The target is a DUF3299 domain-containing protein from Flavobacteriaceae.

Target sequence: MGKSFFIFLFVTFICTFTMAQEQLTWRDFADVDFAPVYNEEYGVSFLMPTFGKKIRLFRGKQVSIKGYFLDISGSGEVFLVSQNPMASCFFCGAAGPETIIEVNFKEHPPFRTDQVVTITGVLELNRNNVDHCNYILKEATGELVN

Starting binder sequence: QKKKKRKKKIKEGIRAFREAAEKGTKEDAREVFLAFLQSLADDDDDDDDNPKAALIFIRIFLDFLAQ

Computed backbone of the complex, before any changes:
């Protein structure tokens, strides 16, 4: 009885740790340096990321972040979560590539631009593909924070 | 062909955006950015490429704001 009880508790404890998601802040996503790299295809330089040690620990992990929901095109095709709201300071110079996360939802989201949400998803760190944001949450879900 | 059309749309957007940013205000550049996104939403011809074009232009705009 005692040995089987401890083995059961140990297995349960391990499974609990492996299922925990990490709540991140925008400070965590600021763990990145940028350098301009010229792109001949588009004739413009892109800020290319070098991800820091701390944020790299979350690559491929389920994480959550609180921010402003953006349906940036208004067409329901491109979704972001932003440190800054669209209505006030998004375009006033507080925004940068580290303040925006591309969100790939499991199902079409019911949110509107500038609602405050907590988004949960699998973190992808995109260094090289200019067709996507540097930070991506895949298989994502969200909840209103209000 | 879809790649060439997407590249052309993005280059046209960059040109308009750069002119607005150079000659106008950040608000003028914002208006060009939003108009470009609206033009992608109205384009029925290449639905699969429009989200990629939007994401590229979002990156260009964010890089502009970061400077």
């Amino acid at each position: 009885m005692g040995k089987s009880f401890f083995i059961f508790l140990f297995v349960t404890f391990i499974c609990t740790f492996t299922m925990a998601q990490e709540q991140l802040t925008w400070r965590d996503f600021a763990d990145v340096d940028f350098a301009p790299v010229y792109n001949e295809e588009y004739g413009v330089s892109f800020l290319m990321p070098t991800f820091g040690k701390k944020i790299r620990l979350f690559r491929g992990k389920q994480v959550s972040i609180k921010g402003y929901f953006l349906d940036i095109s208004g067409s329901g095709e491109v979704f972001l979560v932003s440190q800054n709201p669209m209505a006030s300071c998004f375009f006033c110079g507080a925004a940068g590539p580290e303040t925006i996360i591309e969100v790939n939802f499991k199902e079409h989201p019911p949110f509107r631009t500038d609602q405050v949400v907590t988004i949960t998803g699998v973190l992808e760190l995109n260094r090289n593909n200019v067709d996507h944001c540097n930070y991506i949450l895949k298989e994502a879900t969200g909840e209103l924070v209000n | 062909q879809k790649k060439k059309k997407r590249k052309k749309k993005i280059k046209e957007g960059i040109r308009a955006f750069r002119e607005a940013a150079e000659k106008g205000t950040k608000e003028d550049a914002r208006e060009v950015f939003l108009a470009f996104l609206q033009s992608l939403a109205d384009d029925d011809d290449d639905d699969d490429d429009n989200p990629k074009a939007a994401l590229i232009f979002i990156r260009i705009f964010l890089d502009f704001l970061a400077q």

All structures and binding effects described here were predicted by computer, and none was measured in a laboratory.

## Leu55Arg and Asp63Thr

In the binder's third helix, Leu55 lay against the target's Val78, Glu102 and His132, while Asp63 hydrogen-bonded to the target's Leu47 backbone. Replacing them with arginine and threonine was predicted to improve binding, and this variant became the incumbent.

Arg55 hydrogen-bonded to the target's His132 and Asp131 backbone. Thr63 kept the Leu47 bond and added packing against the target's Ser45 and Phe46. Arginine plausibly suited its acidic surroundings, though either replacement could have driven the gain.

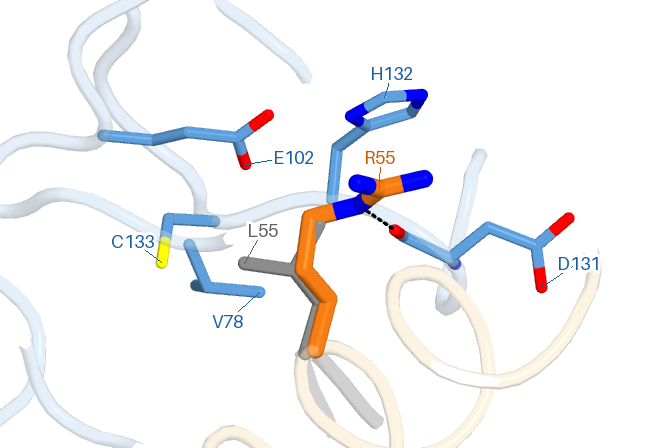
Leu55Arg near the target's Val78, Glu102, Asp131 and His132, with the old side chain gray, the new one orange and target residues blue. In every panel, a dashed line is a polar contact in that particular model; some don't hold up in repeat predictions, and the text doesn't count them.

## Ala66Val

Near the binder's C-terminus, Ala66 only grazed the target's Leu47. With valine there, the modelled interaction got weaker. Val66 did pack against Leu47, so the contacts leave the loss unexplained, although valine is generally less comfortable in a helix.

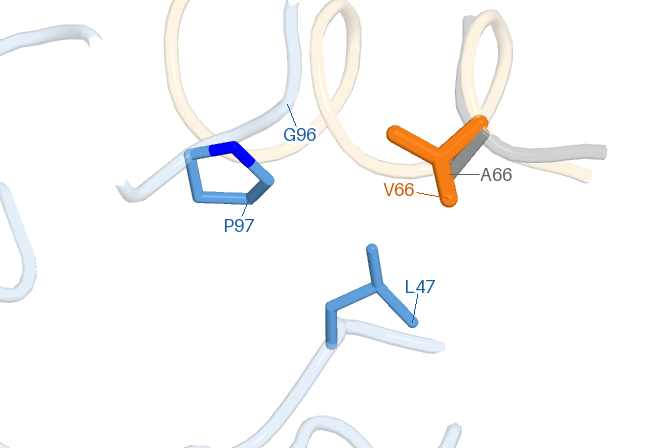
Ala66Val beside the target's Leu47, Gly96 and Pro97.

## Arg6Gln, Arg18Met and Ala41Leu

The binder's Arg6 brushed the target's Tyr42, Arg18 hydrogen-bonded to its Gly43 backbone, and Ala41 rested on its Ser73 and Ser75. Together, the replacements were predicted to impair binding.

Leu41 also reached the target's Gly74, but neither Gln6 nor Met18 held a lasting contact. Losing the arginines' reach and charge may have outweighed the extra packing.

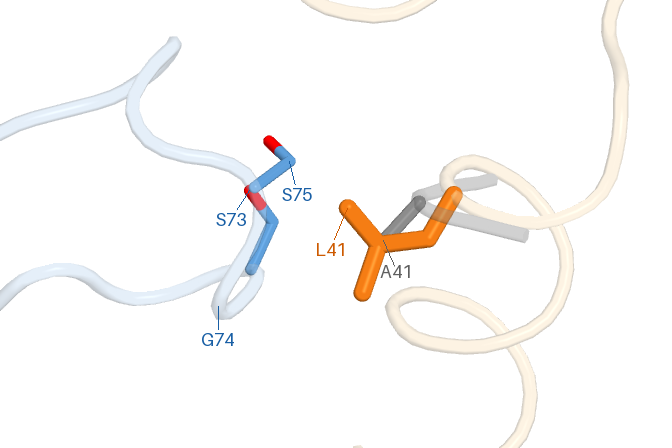
Ala41Leu beside the target's Ser73, Gly74 and Ser75.

## Leu37Phe

Leu37, in the binder's second helix, sat against the target's Ile72 and Ser73. Phenylalanine made the modelled interface deteriorate sharply. The ring hardly met either residue, and the binder's Ala41 lost the target's Ser75, suggesting that shape mattered here as well as hydrophobicity.

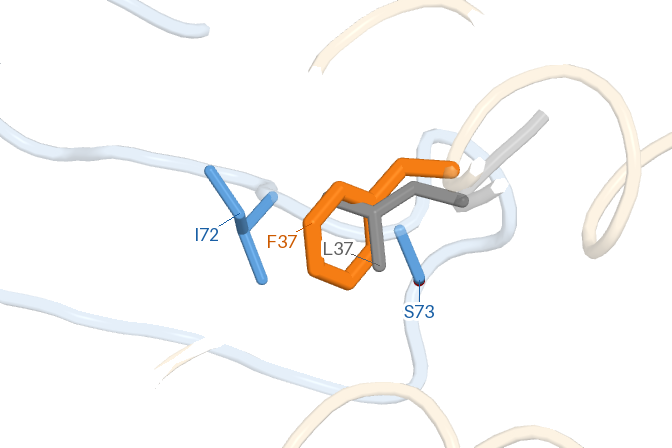
Leu37Phe with the target's Ile72 and Ser73.

## Arg59Leu

From the third helix, the binder's Arg59 packed against the target's Phe46 and His132 and hydrogen-bonded to its backbone at Leu47, Asn129 and His132. The leucine variant was predicted to bind more weakly.

Leu59 found nonpolar contacts with the target's Phe46, Val130 and Cys133, but its side chain cannot donate hydrogen bonds. That probably explains the loss.

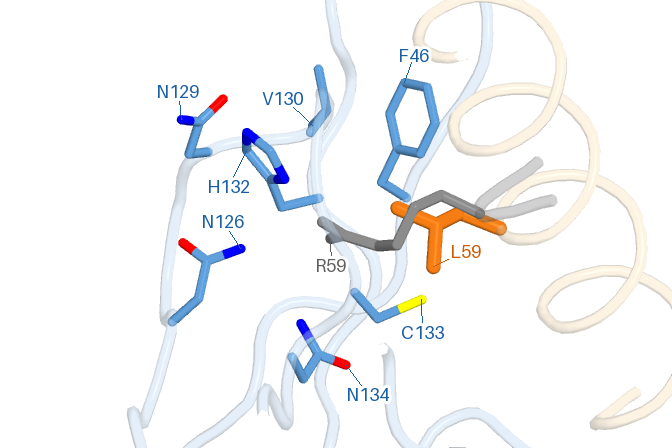
Arg59Leu among target residues including Phe46, Asn129, Val130, His132 and Cys133.

## Ile10Met and Leu37Ser

This variant replaced the binder's Ile10, which leaned on the target's Tyr42, and Leu37, next to the target's Ile72 and Ser73. It was far less likely to bind, by the model, and had no reliable placement. Serine may have been too small and polar for Ile72, but the methionine could also have contributed.

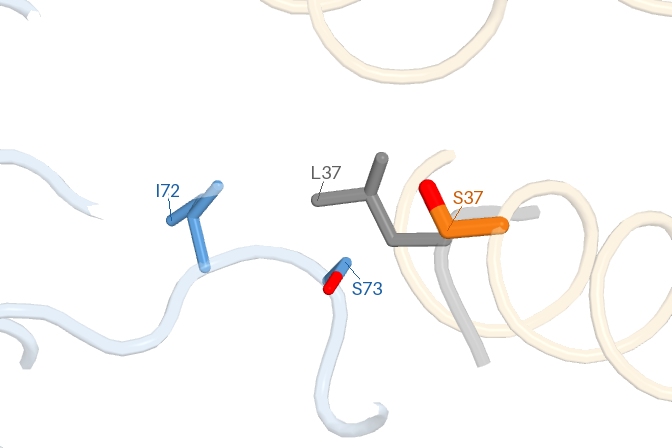
Leu37Ser with the target's Ile72 and Ser73.

## Ile14Glu, Arg18Ile and Leu34Val

The binder's Ile14 packed against the target's Val44, Arg18 bonded to its Gly43 backbone, and Leu34 skimmed its Met86. With all three replaced, the modelled interaction weakened.

Glu14 scarcely reached Val44, Ile18 had no stable partner, and Val34 remained marginal. Lost nonpolar packing and the missing backbone bond were both plausible costs, despite a new hydrogen bond from the binder's Arg6 to the target's Tyr42.

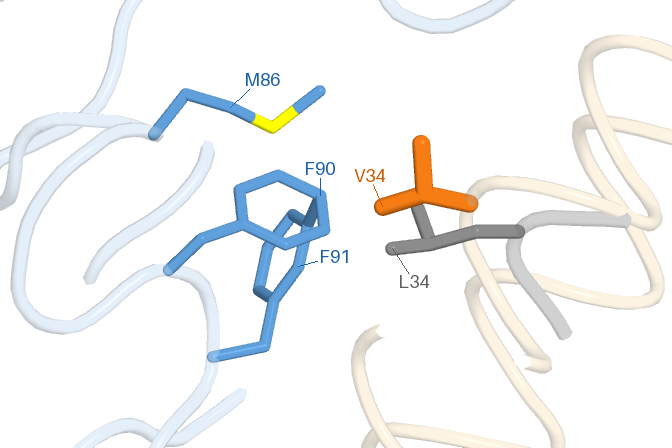
Leu34Val near the target's Met86, Phe90 and Phe91.

## Leu34Arg, Pro51Ala and Phe61Arg

In the incumbent, Leu34 lightly touched the target's Met86, Pro51 met its Glu77, and Phe61 had no persistent target contact. These replacements were predicted to impair binding severely, leaving no dependable arrangement of the complex. Putting charges in place of hydrophobic side chains may have disturbed the binder's own packing.

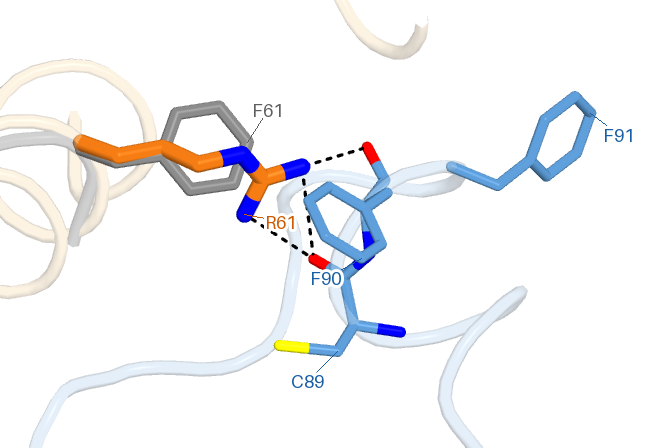
Phe61Arg near the target's Cys89, Phe90 and Phe91.

## Lys7Ile, Ile10Val and Thr63Asp

The binder's Lys7 formed a salt bridge with the target's Glu41, Ile10 contacted its Tyr42, and Thr63 lay along its strand from Ser45 to Leu47. Predicted binding was essentially unchanged by the three replacements, so the incumbent stayed.

Ile7 gave up the salt bridge but packed against Glu41 and Tyr42, and Val10 retained Tyr42. Asp63 kept the Leu47 bond while losing Ser45 and Phe46. Gains and losses may have cancelled.

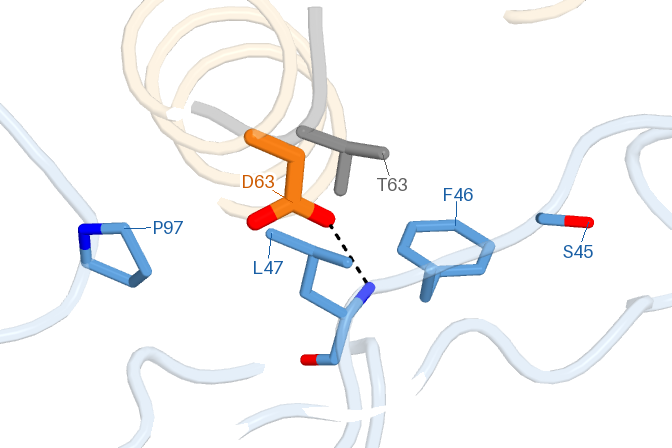
Thr63Asp beside the target's Ser45, Phe46, Leu47 and Pro97.

## Gln38Phe, Ile56Arg and Leu65Gly

The binder's Ile56 nestled against the target's Tyr42, Phe46 and Asp131. Gln38 made only glancing contact with the target's Ser73, as did Leu65 with its Cys92, Gly93 and Ala95. Replacing all three made the modelled interface deteriorate badly, and no convincing pose emerged. Arginine might have crowded its site, or glycine loosened the helix, but no single cause could be separated.

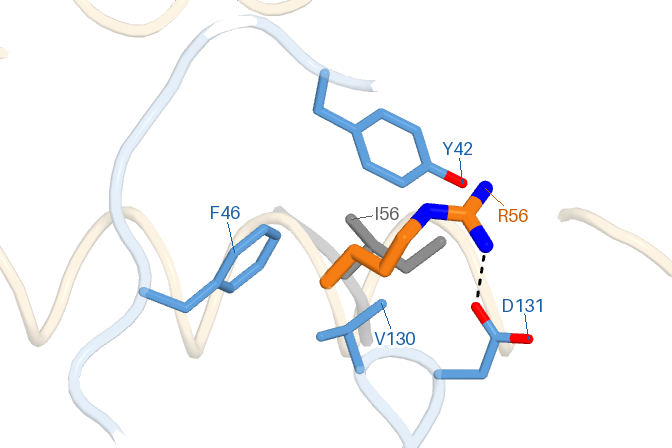
Ile56Arg among the target's Tyr42, Phe46, Val130 and Asp131.

## Phe61Pro and Leu65Asn

Both replacements fell in the binder's third helix, where Phe61 lacked a regular target partner and Leu65 just reached the target's Cys92, Gly93 and Ala95. The variant was predicted to bind much more weakly and could not be placed with confidence. Proline interrupts a helix's backbone hydrogen bonds, so distortion was a likely contributor.

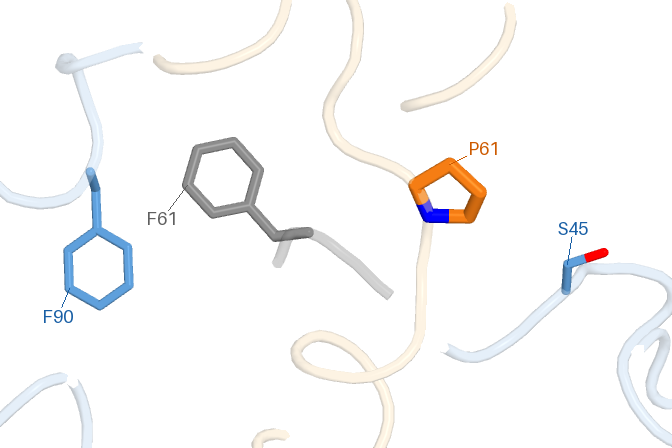
Phe61Pro near the target's Ser45 and Phe90, with the variant laid onto the earlier design's pose.

## Leu37Trp and Pro51Phe

Aromatic rings replaced the binder's Leu37, beside the target's Ile72 and Ser73, and Pro51, beside its Glu77. By the model, binding became much less likely, with no trustworthy pose. Tryptophan probably fitted poorly, as phenylalanine had at position 37, though losing the proline may also have mattered.

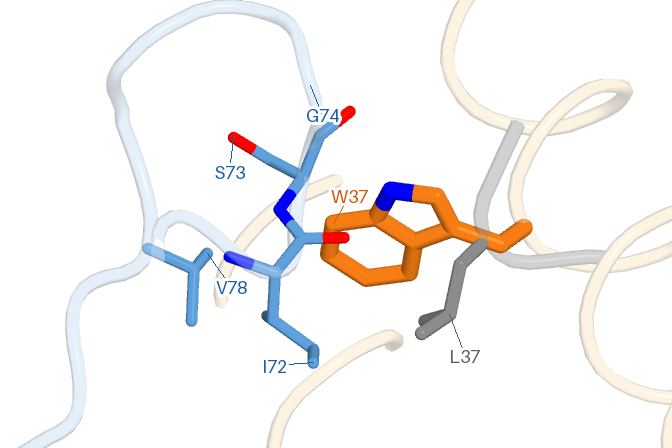
Leu37Trp near the target's Ile72, Ser73, Gly74 and Val78.

## Lys7Ile, Ile10Val and Ile56Ser

The binder's Lys7 paired with the target's Glu41, Ile10 touched its Tyr42, and Ile56 packed against its Tyr42, Phe46 and Asp131. This variant was predicted to bind more tightly and became the incumbent, carrying all three replacements forward.

Ile7 and Val10 both packed against Tyr42. Ser56 hydrogen-bonded to the target's Tyr42, Asp131 and Val130 backbone, and the binder's Arg6 gained a salt bridge with Asp131. A small hydroxyl seemed to suit these polar partners. However, the earlier variant with Ile7 and Val10 also carried Asp63, so serine's share of the gain remained uncertain.

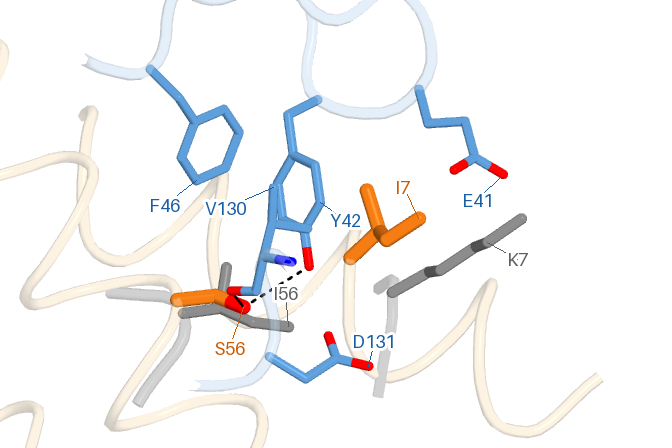
Ile56Ser and Lys7Ile with the target's Glu41, Tyr42, Phe46, Val130 and Asp131.

## Ile58Val and Leu62Ala

Two third-helix side chains were shortened: Ile58, which met the target's Ile72, and Leu62, which covered its Gly96, Pro97 and Ile100. The modelled interaction got far weaker.

Val58 made only faint contacts, Ala62 kept just Pro97, and the binder's Arg59 traded its backbone bond at the target's Leu47 for one at Arg127. The smaller residues probably left a hydrophobic patch underfilled.

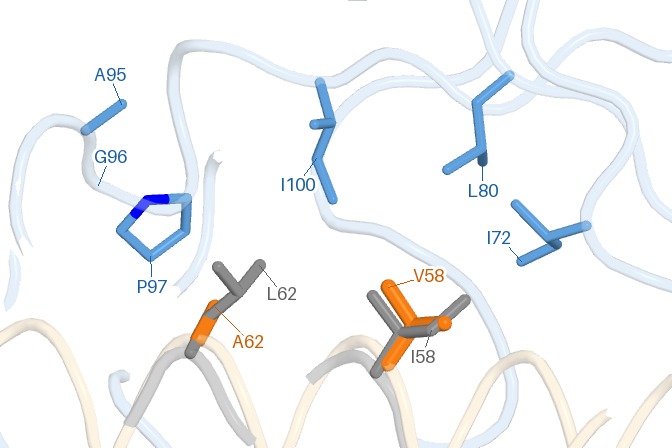
Leu62Ala and Ile58Val near target residues including Ile72, Gly96, Pro97 and Ile100.

## Arg30Ala

Arg30, in the binder's second helix, lay against the target's Phe91. Alanine was predicted to improve binding, making this variant the incumbent.

Ala30 still touched Phe91, now joined by the binder's Leu34, while the binder's Glu27 reached the target's Cys92. Removing a long, charged side chain may have let the helix settle around the aromatic ring.

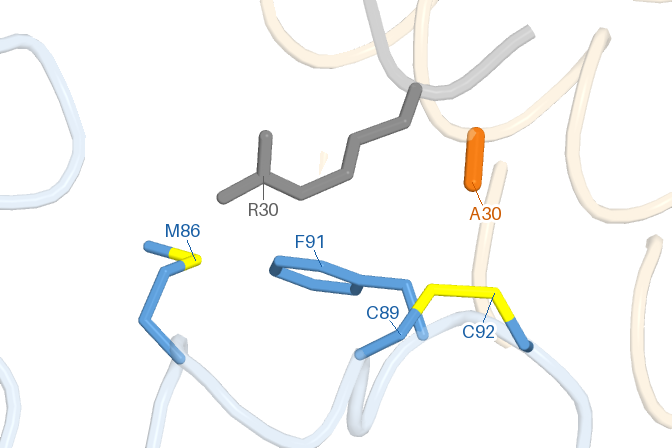
Arg30Ala near the target's Met86, Cys89, Phe91 and Cys92.

## Arg6His and Lys11Arg

In the binder's first helix, Arg6 formed a salt bridge with the target's Asp131, while Lys11 bonded to its Glu41 backbone and packed against its Tyr42. With both replaced, the modelled interface deteriorated.

Arg11 reproduced lysine's contacts. His6 hydrogen-bonded to Tyr42 and Asp131 without the salt bridge, and the binder's Lys3 lost its own bridge to Glu41. Weaker charge pairing was a plausible cause.

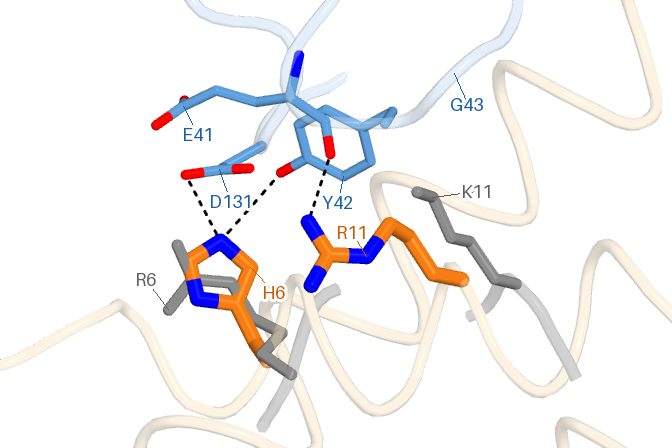
Lys11Arg and Arg6His with the target's Glu41, Tyr42, Gly43 and Asp131.

## What the predictions favor

The best design carried Lys7Ile, Ile10Val, Arg30Ala, Leu55Arg, Ile56Ser and Asp63Thr. It was predicted to bind far more tightly than the start, with a confidently modelled interface.

Final binder sequence: QKKKKRIKKVKEGIRAFREAAEKGTKEDAAEVFLAFLQSLADDDDDDDDNPKAARSFIRIFLTFLAQ

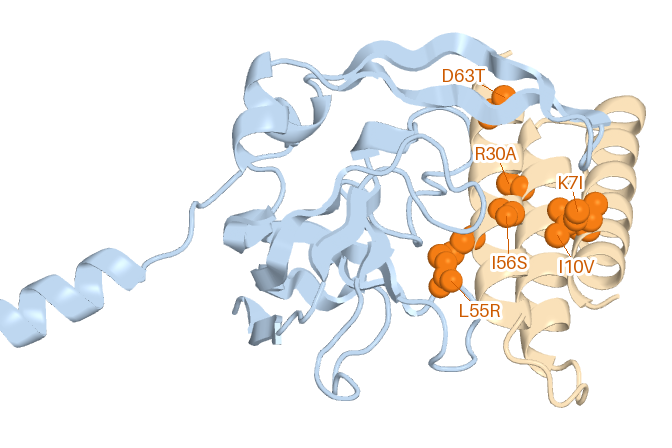
The final complex, with the target pale blue, the binder pale orange and side chains that differ from the start as orange spheres.

The predictions favor hydrogen bonding and positive charge around the target's Asn129 to His132. The binder's Arg59 bonded to that loop's backbone, Ser56 and Arg6 engaged Asp131, and Arg55 bonded to the loop while forming a salt bridge with the target's Glu102.

Elsewhere, they favor well-fitted nonpolar side chains: binder Leu37 and Ile58 on the target's Ile72, and Leu62 on its Pro97 and Ile100. The target's Phe91 suited a small residue at binder position 30, alongside Phe33, Leu34, Phe61 and Leu65. Binder Ile7, Val10, Ile14, Ile60 and Thr63 covered the target's stretch from Tyr42 to Leu47.

The predictions argue against phenylalanine at binder position 37, leucine at 59, valine at 66, and shrinking 58 and 62 together. Less directly, they discourage charges in place of hydrophobic residues at 14, 34 or 61, and proline or glycine within the third helix.